Client: The target is the glutathione S-transferase N-terminal domain-containing protein from Bdellovibrionota: MKKLELYFFPQCPYCQIVESALRVTGLENSVTYYDIHDEPHRKEELIKMTGRGTVPCLVIDGKPMHESRDIADWLHKYAKEIAHGGDQVSGN

The starting antibody Fv is: VH: EVQLVQSGAEVKKPGESLRISCKGSGYNFTDYSLSWVRQMPGKGLEWMGRISLKEDITNYSPSFQGHVTLSADKSISTAYLQWSSLKASDTAIYYCARDGDSDGGELASWGQGTLVTVSS VL: DIQMTQSPSSLSASVGDRVTITCRASQSINIFLNWYQQKPGKAPKLLIYAASTLQSGVPSRFSGRLSGTDFTLTISSLQPEDFATYYCQQDFLYPYTFGQGTKVEIK

Co-folded model of the target and the binder:
């Protein structure tokens, strides 16, 4: 299983694309959520990591992905991969 | 100038295979996703699926999953819609369309359409 | 799947009329609704994306608004070239879905 961290804020329209993709793919409990408005130091982390404070940003095993469409496409792909009976990713 | 030029009209019989094409020009082909949209005679628009050329990811509408295949040849800036076994209900106009410049999935540029007629 | 219910199915109008077309989403789609125009024998053309943003090259007489899950396309003063079929489409969740269309005809 990959480590997934989402930088977002609730009223962000493009963040809602990602949150809805997480819900429909069954991954919403597999993600750590960082609300950059509720926790301002998370925005500082995002800027240090990526050079910009734009959301949504999904961090996949430490690698950031911006753009809500790219994130949603990746989530759909990932959900299909793990639905193949818990493939070799975890080794268990 | 962004252009999407589709292959010509097809007349086929049920059970035959078919691949139609959509050639993009006037932009960097791999930077944008392409969708395919069906329009049955006298009917509205139906989204069939989308191929992300940047991420090499395809998403299908459930109505078309397993019936059609989306693919592309990036070396010639061409996307494909393919059937392994056509049905009479596949008679329609098929459009390819490119995403716009926003972060959404709006279909900003369209091909001219390919009429596919499937009859026994 | 998210259903898009468009109304009316057709309308008759005169040049210069103000025309309003409504599209309702079966669930929240935030701002992620697009409007297209299609003339007979032609490909659809994007008019508005993100509910209210006018596509480049589209005349300012076209506008979009939203309230909750209700979306409207307005043509402030109908022109001869505006007689066409109009479709709404959501791009919030896969599968993307279109409304059934609204045909705008000459009265």
């Amino acid at each position: 299983m990959k480590k997934l961290e989402l930088y977002f804020f609730p009223q962000c329209p493009y963040c809602q694309i990602v949150e809805s993709a997480l819900r429909v793919t069954g991954l919403e409990n597999s993600v750590t959520y960082y609300d950059i408005h509720d926790e301002p130091h998370r925005k500082e982390e995002l800027i240090k990591m990526t050079g910009r404070g734009t959301v949504p940003c999904l961090v996949i095993d430490g690698k950031p992905m911006h753009e809500s469409r790219d994130i949603a496409d990746w989530l759909h792909k990932y959900a299909k991969e793990i639905a193949h009976g818990g493939d070799q990713v975890s080794g268990n | 100038e962004v252009q999407l030029v589709q292959s010509g009209a097809e007349v086929k019989k049920p059970g035959e295979s078919l691949r139609i094409s959509c050639k993009g020009s006037g932009y960097n082909f791999t930077d944008y996703s392409l969708s395919w949209v069906r329009q049955m005679p006298g009917k509205g628009l139906e989204w069939m699926g989308r191929i992300s050329l940047k991420e090499d990811i395809t998403n299908y509408s459930p109505s078309f999953q397993g019936h059609v295949t989306l693919s592309a040849d990036k070396s010639i800036s061409t996307a494909y819609l393919q059937w392994s076994s056509l049905k009479a209900s596949d008679t329609a106009i098929y459009y390819c369309a490119r995403d716009g410049d926003s972060d959404g999935g709006e279909l900003a540029s369209w091909g001219q359409g390919t009429l596919v007629t499937v009859s026994s | 799947d998210i259903q898009m219910t468009q109304s009316p199915s057709s309308l008759s109008a005169s040049v210069g009329d103000r025309v309003t077309i409504t599209c309702r989403a079966s669930q929240s789609i935030n701002i992620f609704l697009n409007w297209y125009q299609q003339k007979p024998g032609k490909a659809p053309k994007l008019l508005i994306y993100a509910a209210s943003t006018l596509q480049s090259g589209v005349p300012s007489r076209f506008s979009g608004r939203l309230s909750g899950t209700d979306f409207t396309l307005t043509i402030s003063s109908l022109q001869p070239e505006d007689f066409a079929t109009y479709y709404c489409q959501q791009d919030f969740l896969y599968p993307y879905t279109f409304g059934q269309g609204t045909k705008v005809e000459i009265k």

Consultant: Every structure and outcome here is a computed prediction, with no binding measurements behind it.

Client: Numbering each chain sequentially, heavy-chain S52 in CDR-H2 grazes target D73, and E55 sits near the like-charged target D70. Evaluate S52T/E55N: better binder, worse binder, or equivalent?

Consultant: Predicted to be about equivalent. T52 hydrogen-bonds to D73 and N55 has no steady contact, while heavy-chain D103 loosens against target E67 and S68. Gains and losses may cancel, and the parent sequence stays.

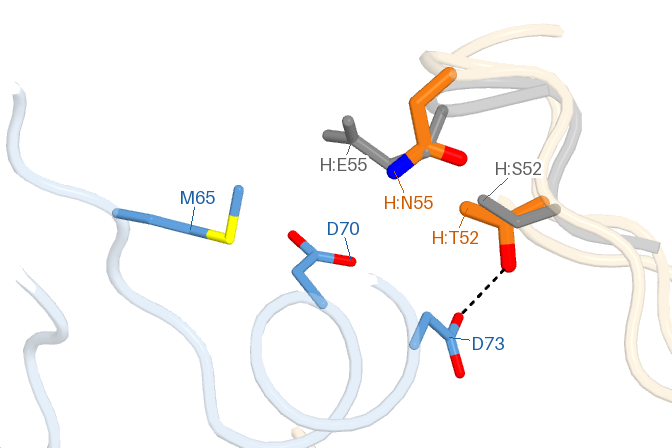
Heavy-chain S52T/E55N near target M65, D70 and D73, with old side chains gray, new ones orange and target residues blue. The close-ups each come from a single predicted structure, whose polar contacts are dashed; the text goes by what most predictions agree on, which may be fewer bonds.

Client: Heavy-chain R50 in CDR-H2 forms a salt bridge with target D73 and lies against R69. Light-chain F92 in CDR-L3 packs against target Q16, I17 and S20. Does R50N/F92W do anything to binding?

Consultant: Yes, it greatly weakens predicted binding. The variant cannot be placed reliably on the target, and this pair alone doesn't show which mutation is responsible.

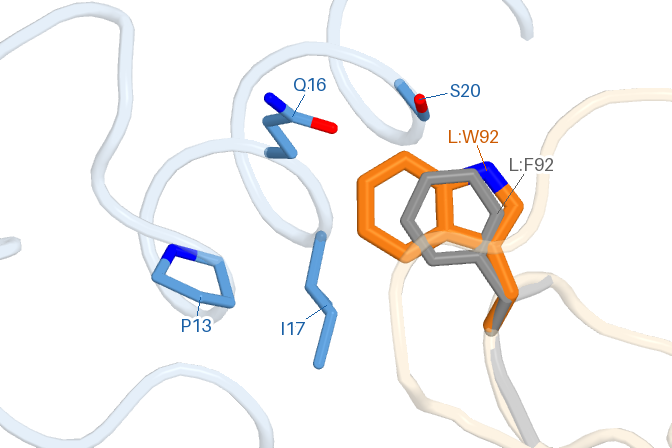
Light-chain F92W, overlaid on the parent's pose, with target P13, Q16, I17 and S20.

Client: Does heavy-chain R50N alone, replacing that partner of D73, weaken or strengthen binding?

Consultant: It weakens it in the prediction, though less than the pair does. The placement is again uncertain. Short, neutral asparagine cannot make the salt bridge, which probably matters more than relieving repulsion from target R69.

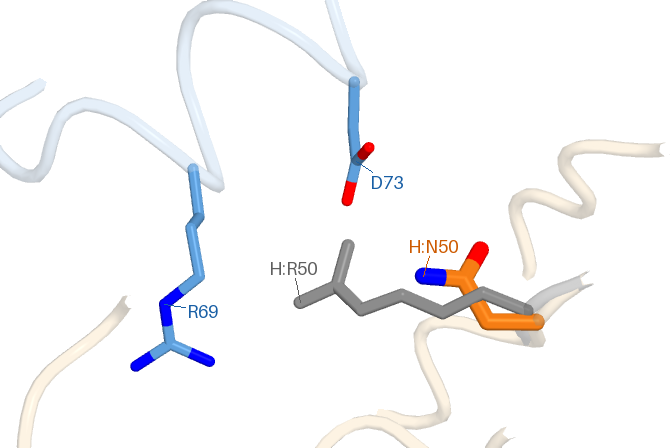
Heavy-chain R50N, overlaid on the parent's pose, with target R69 and D73.

Client: Light-chain I29 in CDR-L1 has no steady target contact. Is I29V worth synthesizing for tighter binding?

Consultant: Yes, likely worth it: predicted binding improves, and I29V enters the parent sequence. Valine makes no steady contact either, so contacts don't explain the gain. It might subtly reposition the loop carrying light-chain N30 and F32, which do touch the target.

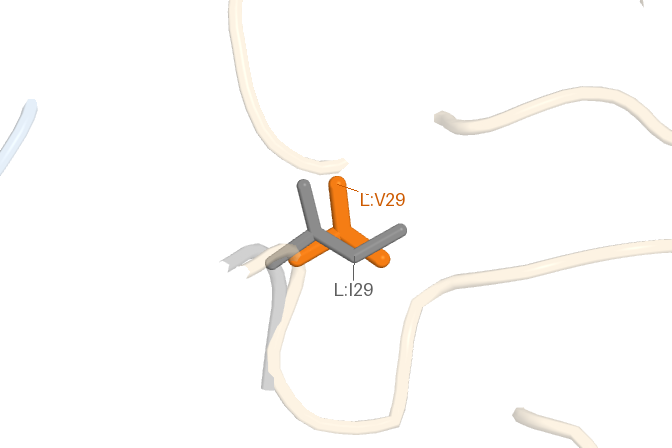
Light-chain I29V, with no target residue close enough to draw.

Client: Heavy-chain I57 in CDR-H2 rests on target D73 and K77, and light-chain F92 on Q16, I17 and S20. How does I57N/F92D compare with the parent sequence?

Consultant: It is predicted to be a far worse binder, with no dependable docking arrangement. Both mutations replace hydrophobic packing groups with polar ones that are costly to bury, so either could contribute.

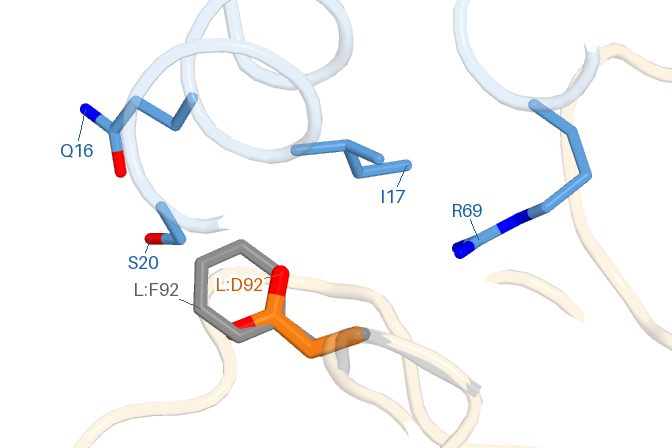
Light-chain F92D, overlaid on the parent's pose, with target Q16, I17, S20 and R69.

Client: Heavy-chain G104 in CDR-H3 only brushes target Y14. Does G104M affect binding at all?

Consultant: Yes, it weakens modelled binding. Methionine packs against Y14 and CDR-H2 picks up contacts, but heavy-chain N59 loses its hydrogen bond to target D73, and light-chain F92 leaves S20. The added bulk seems to shift the binder.

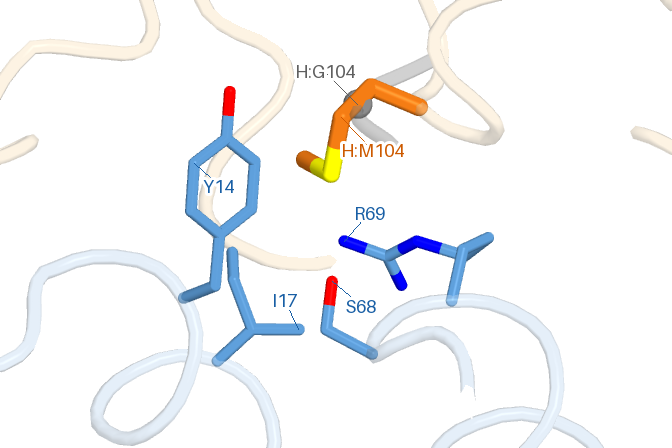
Heavy-chain G104M with target Y14, I17, S68 and R69.

Client: Heavy-chain E55 still sits near the negative charge of target D70. Does E55K weaken or strengthen binding?

Consultant: The prediction is that it weakens it. Lysine lies against D70 without forming a salt bridge. The contacts don't explain the loss, though another positive charge beside heavy-chain K54 may be unwelcome. The parent sequence keeps E55.

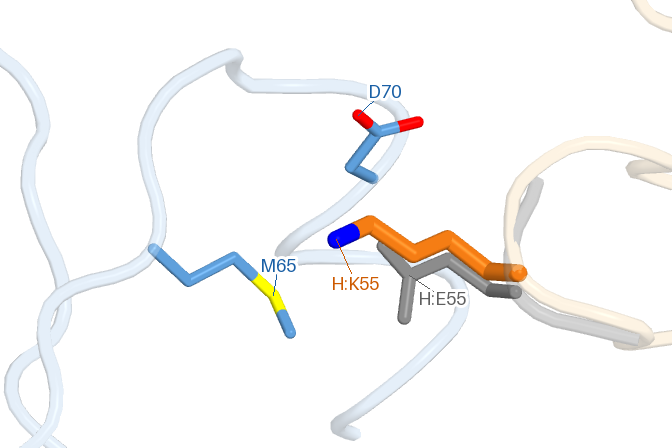
Heavy-chain E55K with target M65 and D70.

Client: Light-chain Y94 in CDR-L3 hydrogen-bonds to target D73 and packs against H76. Is Y94N worth making?

Consultant: Yes, predicted binding is far better, and Y94N joins the parent sequence. Asparagine only grazes H76, but heavy-chain R50 gains a salt bridge to target D70 and a hydrogen bond to the R69 backbone. Heavy-chain S52 also bonds to D70, while K54 lets go of it. Removing the ring probably lets CDR-H2 settle more favorably against this helix.

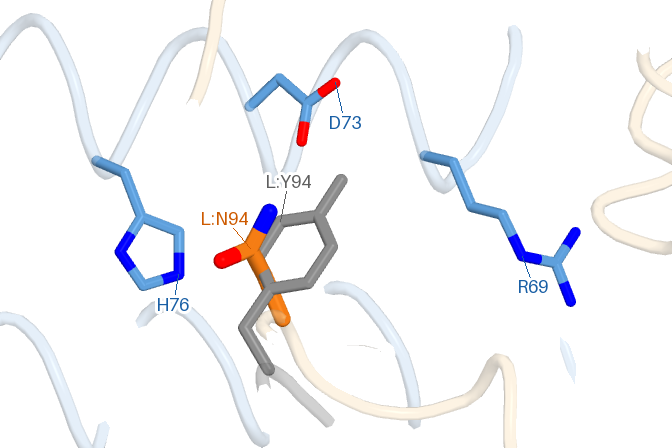
Light-chain Y94N with target R69, D73 and H76.

Client: Heavy-chain I57 now packs against target M65, D73 and W74. Is I57G better, worse, or equivalent?

Consultant: Worse, by prediction. Glycine keeps no steady contact, and heavy-chain N59 comes away from target H76. The methionine and tryptophan offer a hydrophobic patch that likely needs a side chain to cover it.

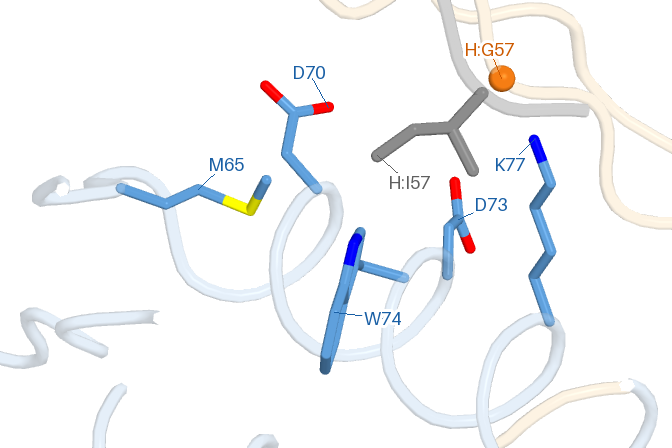
Heavy-chain I57G with target M65, D70, D73, W74 and K77.

Client: Light-chain Y96 in CDR-L3 has only glancing contact with target R69 and D73. Does Y96F make any difference?

Consultant: Yes, it sharply weakens predicted binding. Phenylalanine packs against R69, but heavy-chain R50 and S52 lose their bonds to D70, and R50 trades its backbone bond to R69 for charge repulsion. The tyrosine hydroxyl may help organize this crowded, charged region.

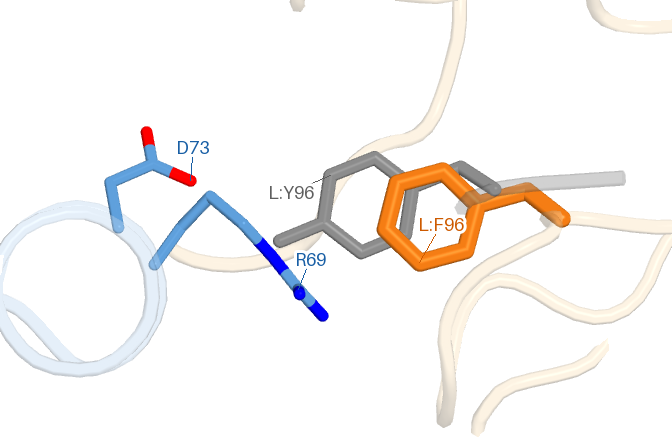
Light-chain Y96F with target R69 and D73.

Client: Heavy-chain G105 in CDR-H3 just reaches target R69. Does G105L weaken or strengthen binding?

Consultant: It weakens it greatly in the model. Leucine presses against R69, which gains bonds to heavy-chain D99 and S102 but loses them to heavy-chain R50 and light-chain D91. Glycine probably leaves the room R69 needs for its preferred partners.

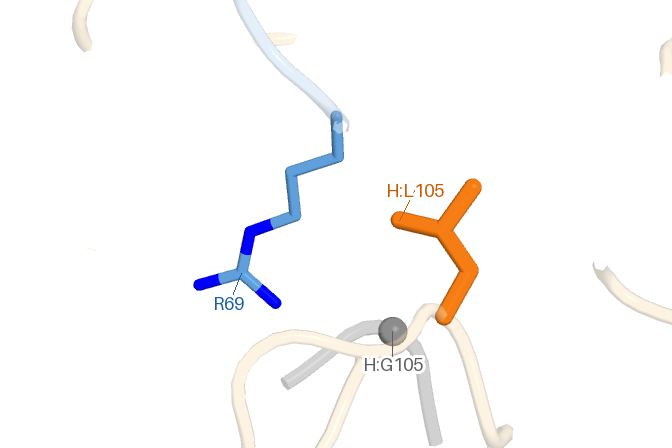
Heavy-chain G105L with target R69.

Client: Light-chain F92 still covers target Q16, I17 and S20. Is F92W worth synthesizing as a single mutation?

Consultant: No, it is predicted to bind far worse. Tryptophan touches the same residues, but heavy-chain D103 loses backbone hydrogen bonds to target E67 and R69, gaining one to S68. The larger ring may nudge the neighboring loops out of position.

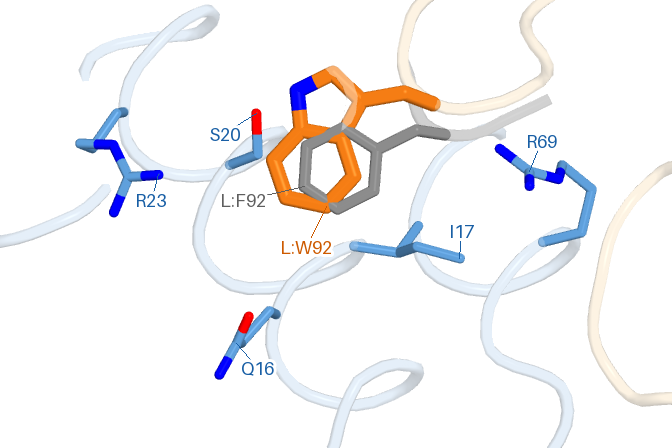
Light-chain F92W with target Q16, I17, S20, R23 and R69.

Client: Light-chain F32 in CDR-L1 packs against target P13, Y14 and I17, and heavy-chain G105 skims R69. How do you rate heavy-chain G105D/light-chain F32Y?

Consultant: As a far worse binder in the prediction, with no trustworthy placement. Aspartate could crowd R69 despite the complementary charge, or the new hydroxyl could suit the hydrophobic patch poorly. This variant cannot separate the two.

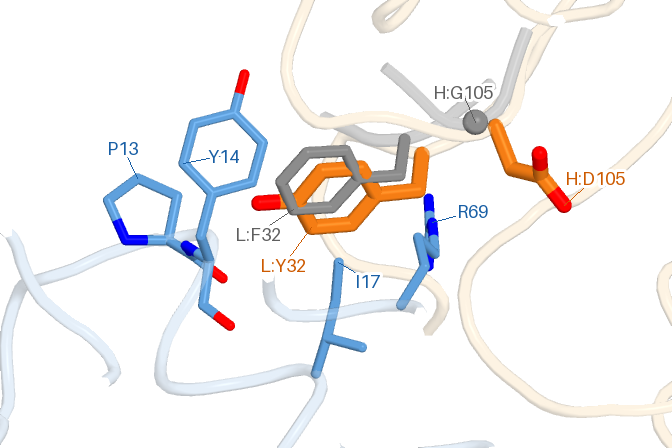
Heavy-chain G105D/light-chain F32Y with target P13, Y14, I17 and R69.

Client: Heavy-chain E55 now lies against target M65 and D70, and light-chain N94 grazes H76. Does E55Y/N94Q change binding?

Consultant: Yes, it strengthens predicted binding, and both mutations enter the parent sequence. Y55 packs against M65 and D70 without the charge repulsion. Q94 hydrogen-bonds to target D73 and packs against H76, plausibly offering reach without a bulky ring. Heavy-chain I57 regains target K77, although R50 releases R69. Neither mutation can take the credit alone.

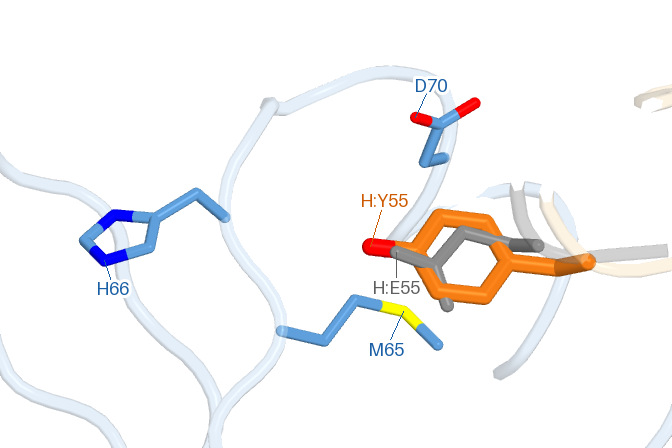
Heavy-chain E55Y with target M65, H66 and D70.

Client: Heavy-chain D103 in CDR-H3 packs against target Y14, hydrogen-bonds along E67, S68 and R69, and forms a salt bridge with R69. Light-chain Y96 lightly touches R69. Does D103Y/Y96D weaken or strengthen binding?

Consultant: It is expected to weaken it. Y103 keeps only packing against E67. D96 forms a salt bridge with R69, but light-chain D91 loses its own. The new charge pair probably cannot repay the lost network, though the mutations' effects aren't separated.

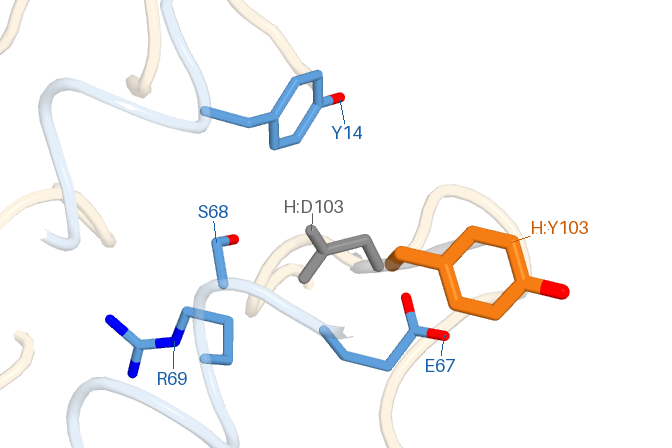
Heavy-chain D103Y with target Y14, E67, S68 and R69.

Client: Is light-chain F92L, replacing the ring over target Q16, I17 and S20, worth making for tighter binding?

Consultant: No, predicted binding is far worse. Leucine keeps Q16 and I17 but misses S20, and heavy-chain D103 loses backbone bonds to target E67 and R69. Since tryptophan also fares badly, this site seems to select for phenylalanine's size and shape.

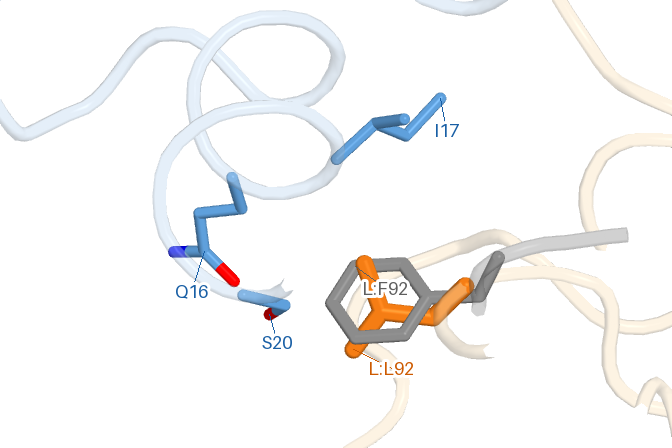
Light-chain F92L with target Q16, I17 and S20.

Client: Which design is best overall?

Consultant: The one with heavy-chain E55Y and light-chain I29V/Y94Q. It is predicted to bind far better than the start, with a confidently modelled interface.

Its sequence is: VH: EVQLVQSGAEVKKPGESLRISCKGSGYNFTDYSLSWVRQMPGKGLEWMGRISLKYDITNYSPSFQGHVTLSADKSISTAYLQWSSLKASDTAIYYCARDGDSDGGELASWGQGTLVTVSS VL: DIQMTQSPSSLSASVGDRVTITCRASQSVNIFLNWYQQKPGKAPKLLIYAASTLQSGVPSRFSGRLSGTDFTLTISSLQPEDFATYYCQQDFLQPYTFGQGTKVEIK

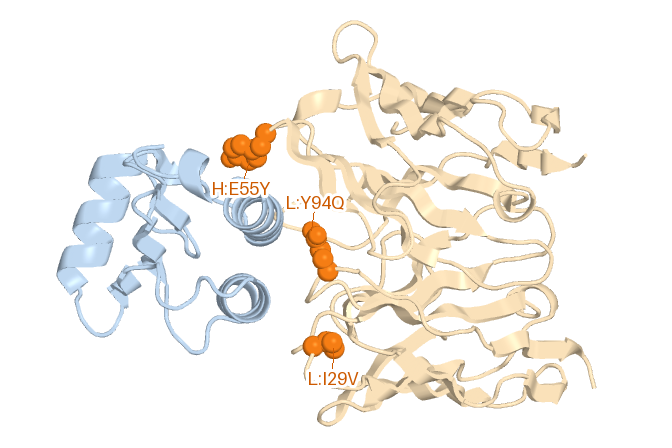
The whole final complex, with the target pale blue, the binder pale orange and side chains that differ from the start as orange spheres.

Client: What does this target want from a binder?

Consultant: The predictions favor closely fitted hydrophobic groups on the target's helical surface from P13 to V24: light-chain F32 over P13, Y14 and I17, F92 over Q16, I17 and S20, and L93 over S20 and V24.

Around target R69, D70 and D73, they favor well-placed charges and hydrogen bonds. Heavy-chain D103 and light-chain D91 hold R69, heavy-chain R50 pairs with both aspartates, and S52 bonds to D70. Light-chain 96 does best as tyrosine.

At the edges, they favor hydrophobic heavy-chain I57 against target W74 and K77, and an amide at light-chain 94 near H76. Glutamine there and tyrosine at heavy-chain 55 are supported as a pair, and light-chain V29 helps for unclear reasons.

They argue against bulk at heavy-chain G104 and G105, resizing light-chain F92, removing the charge of heavy-chain R50, and lysine at heavy-chain 55. An added contact is a poor trade when it disturbs the network around target R69 and D70.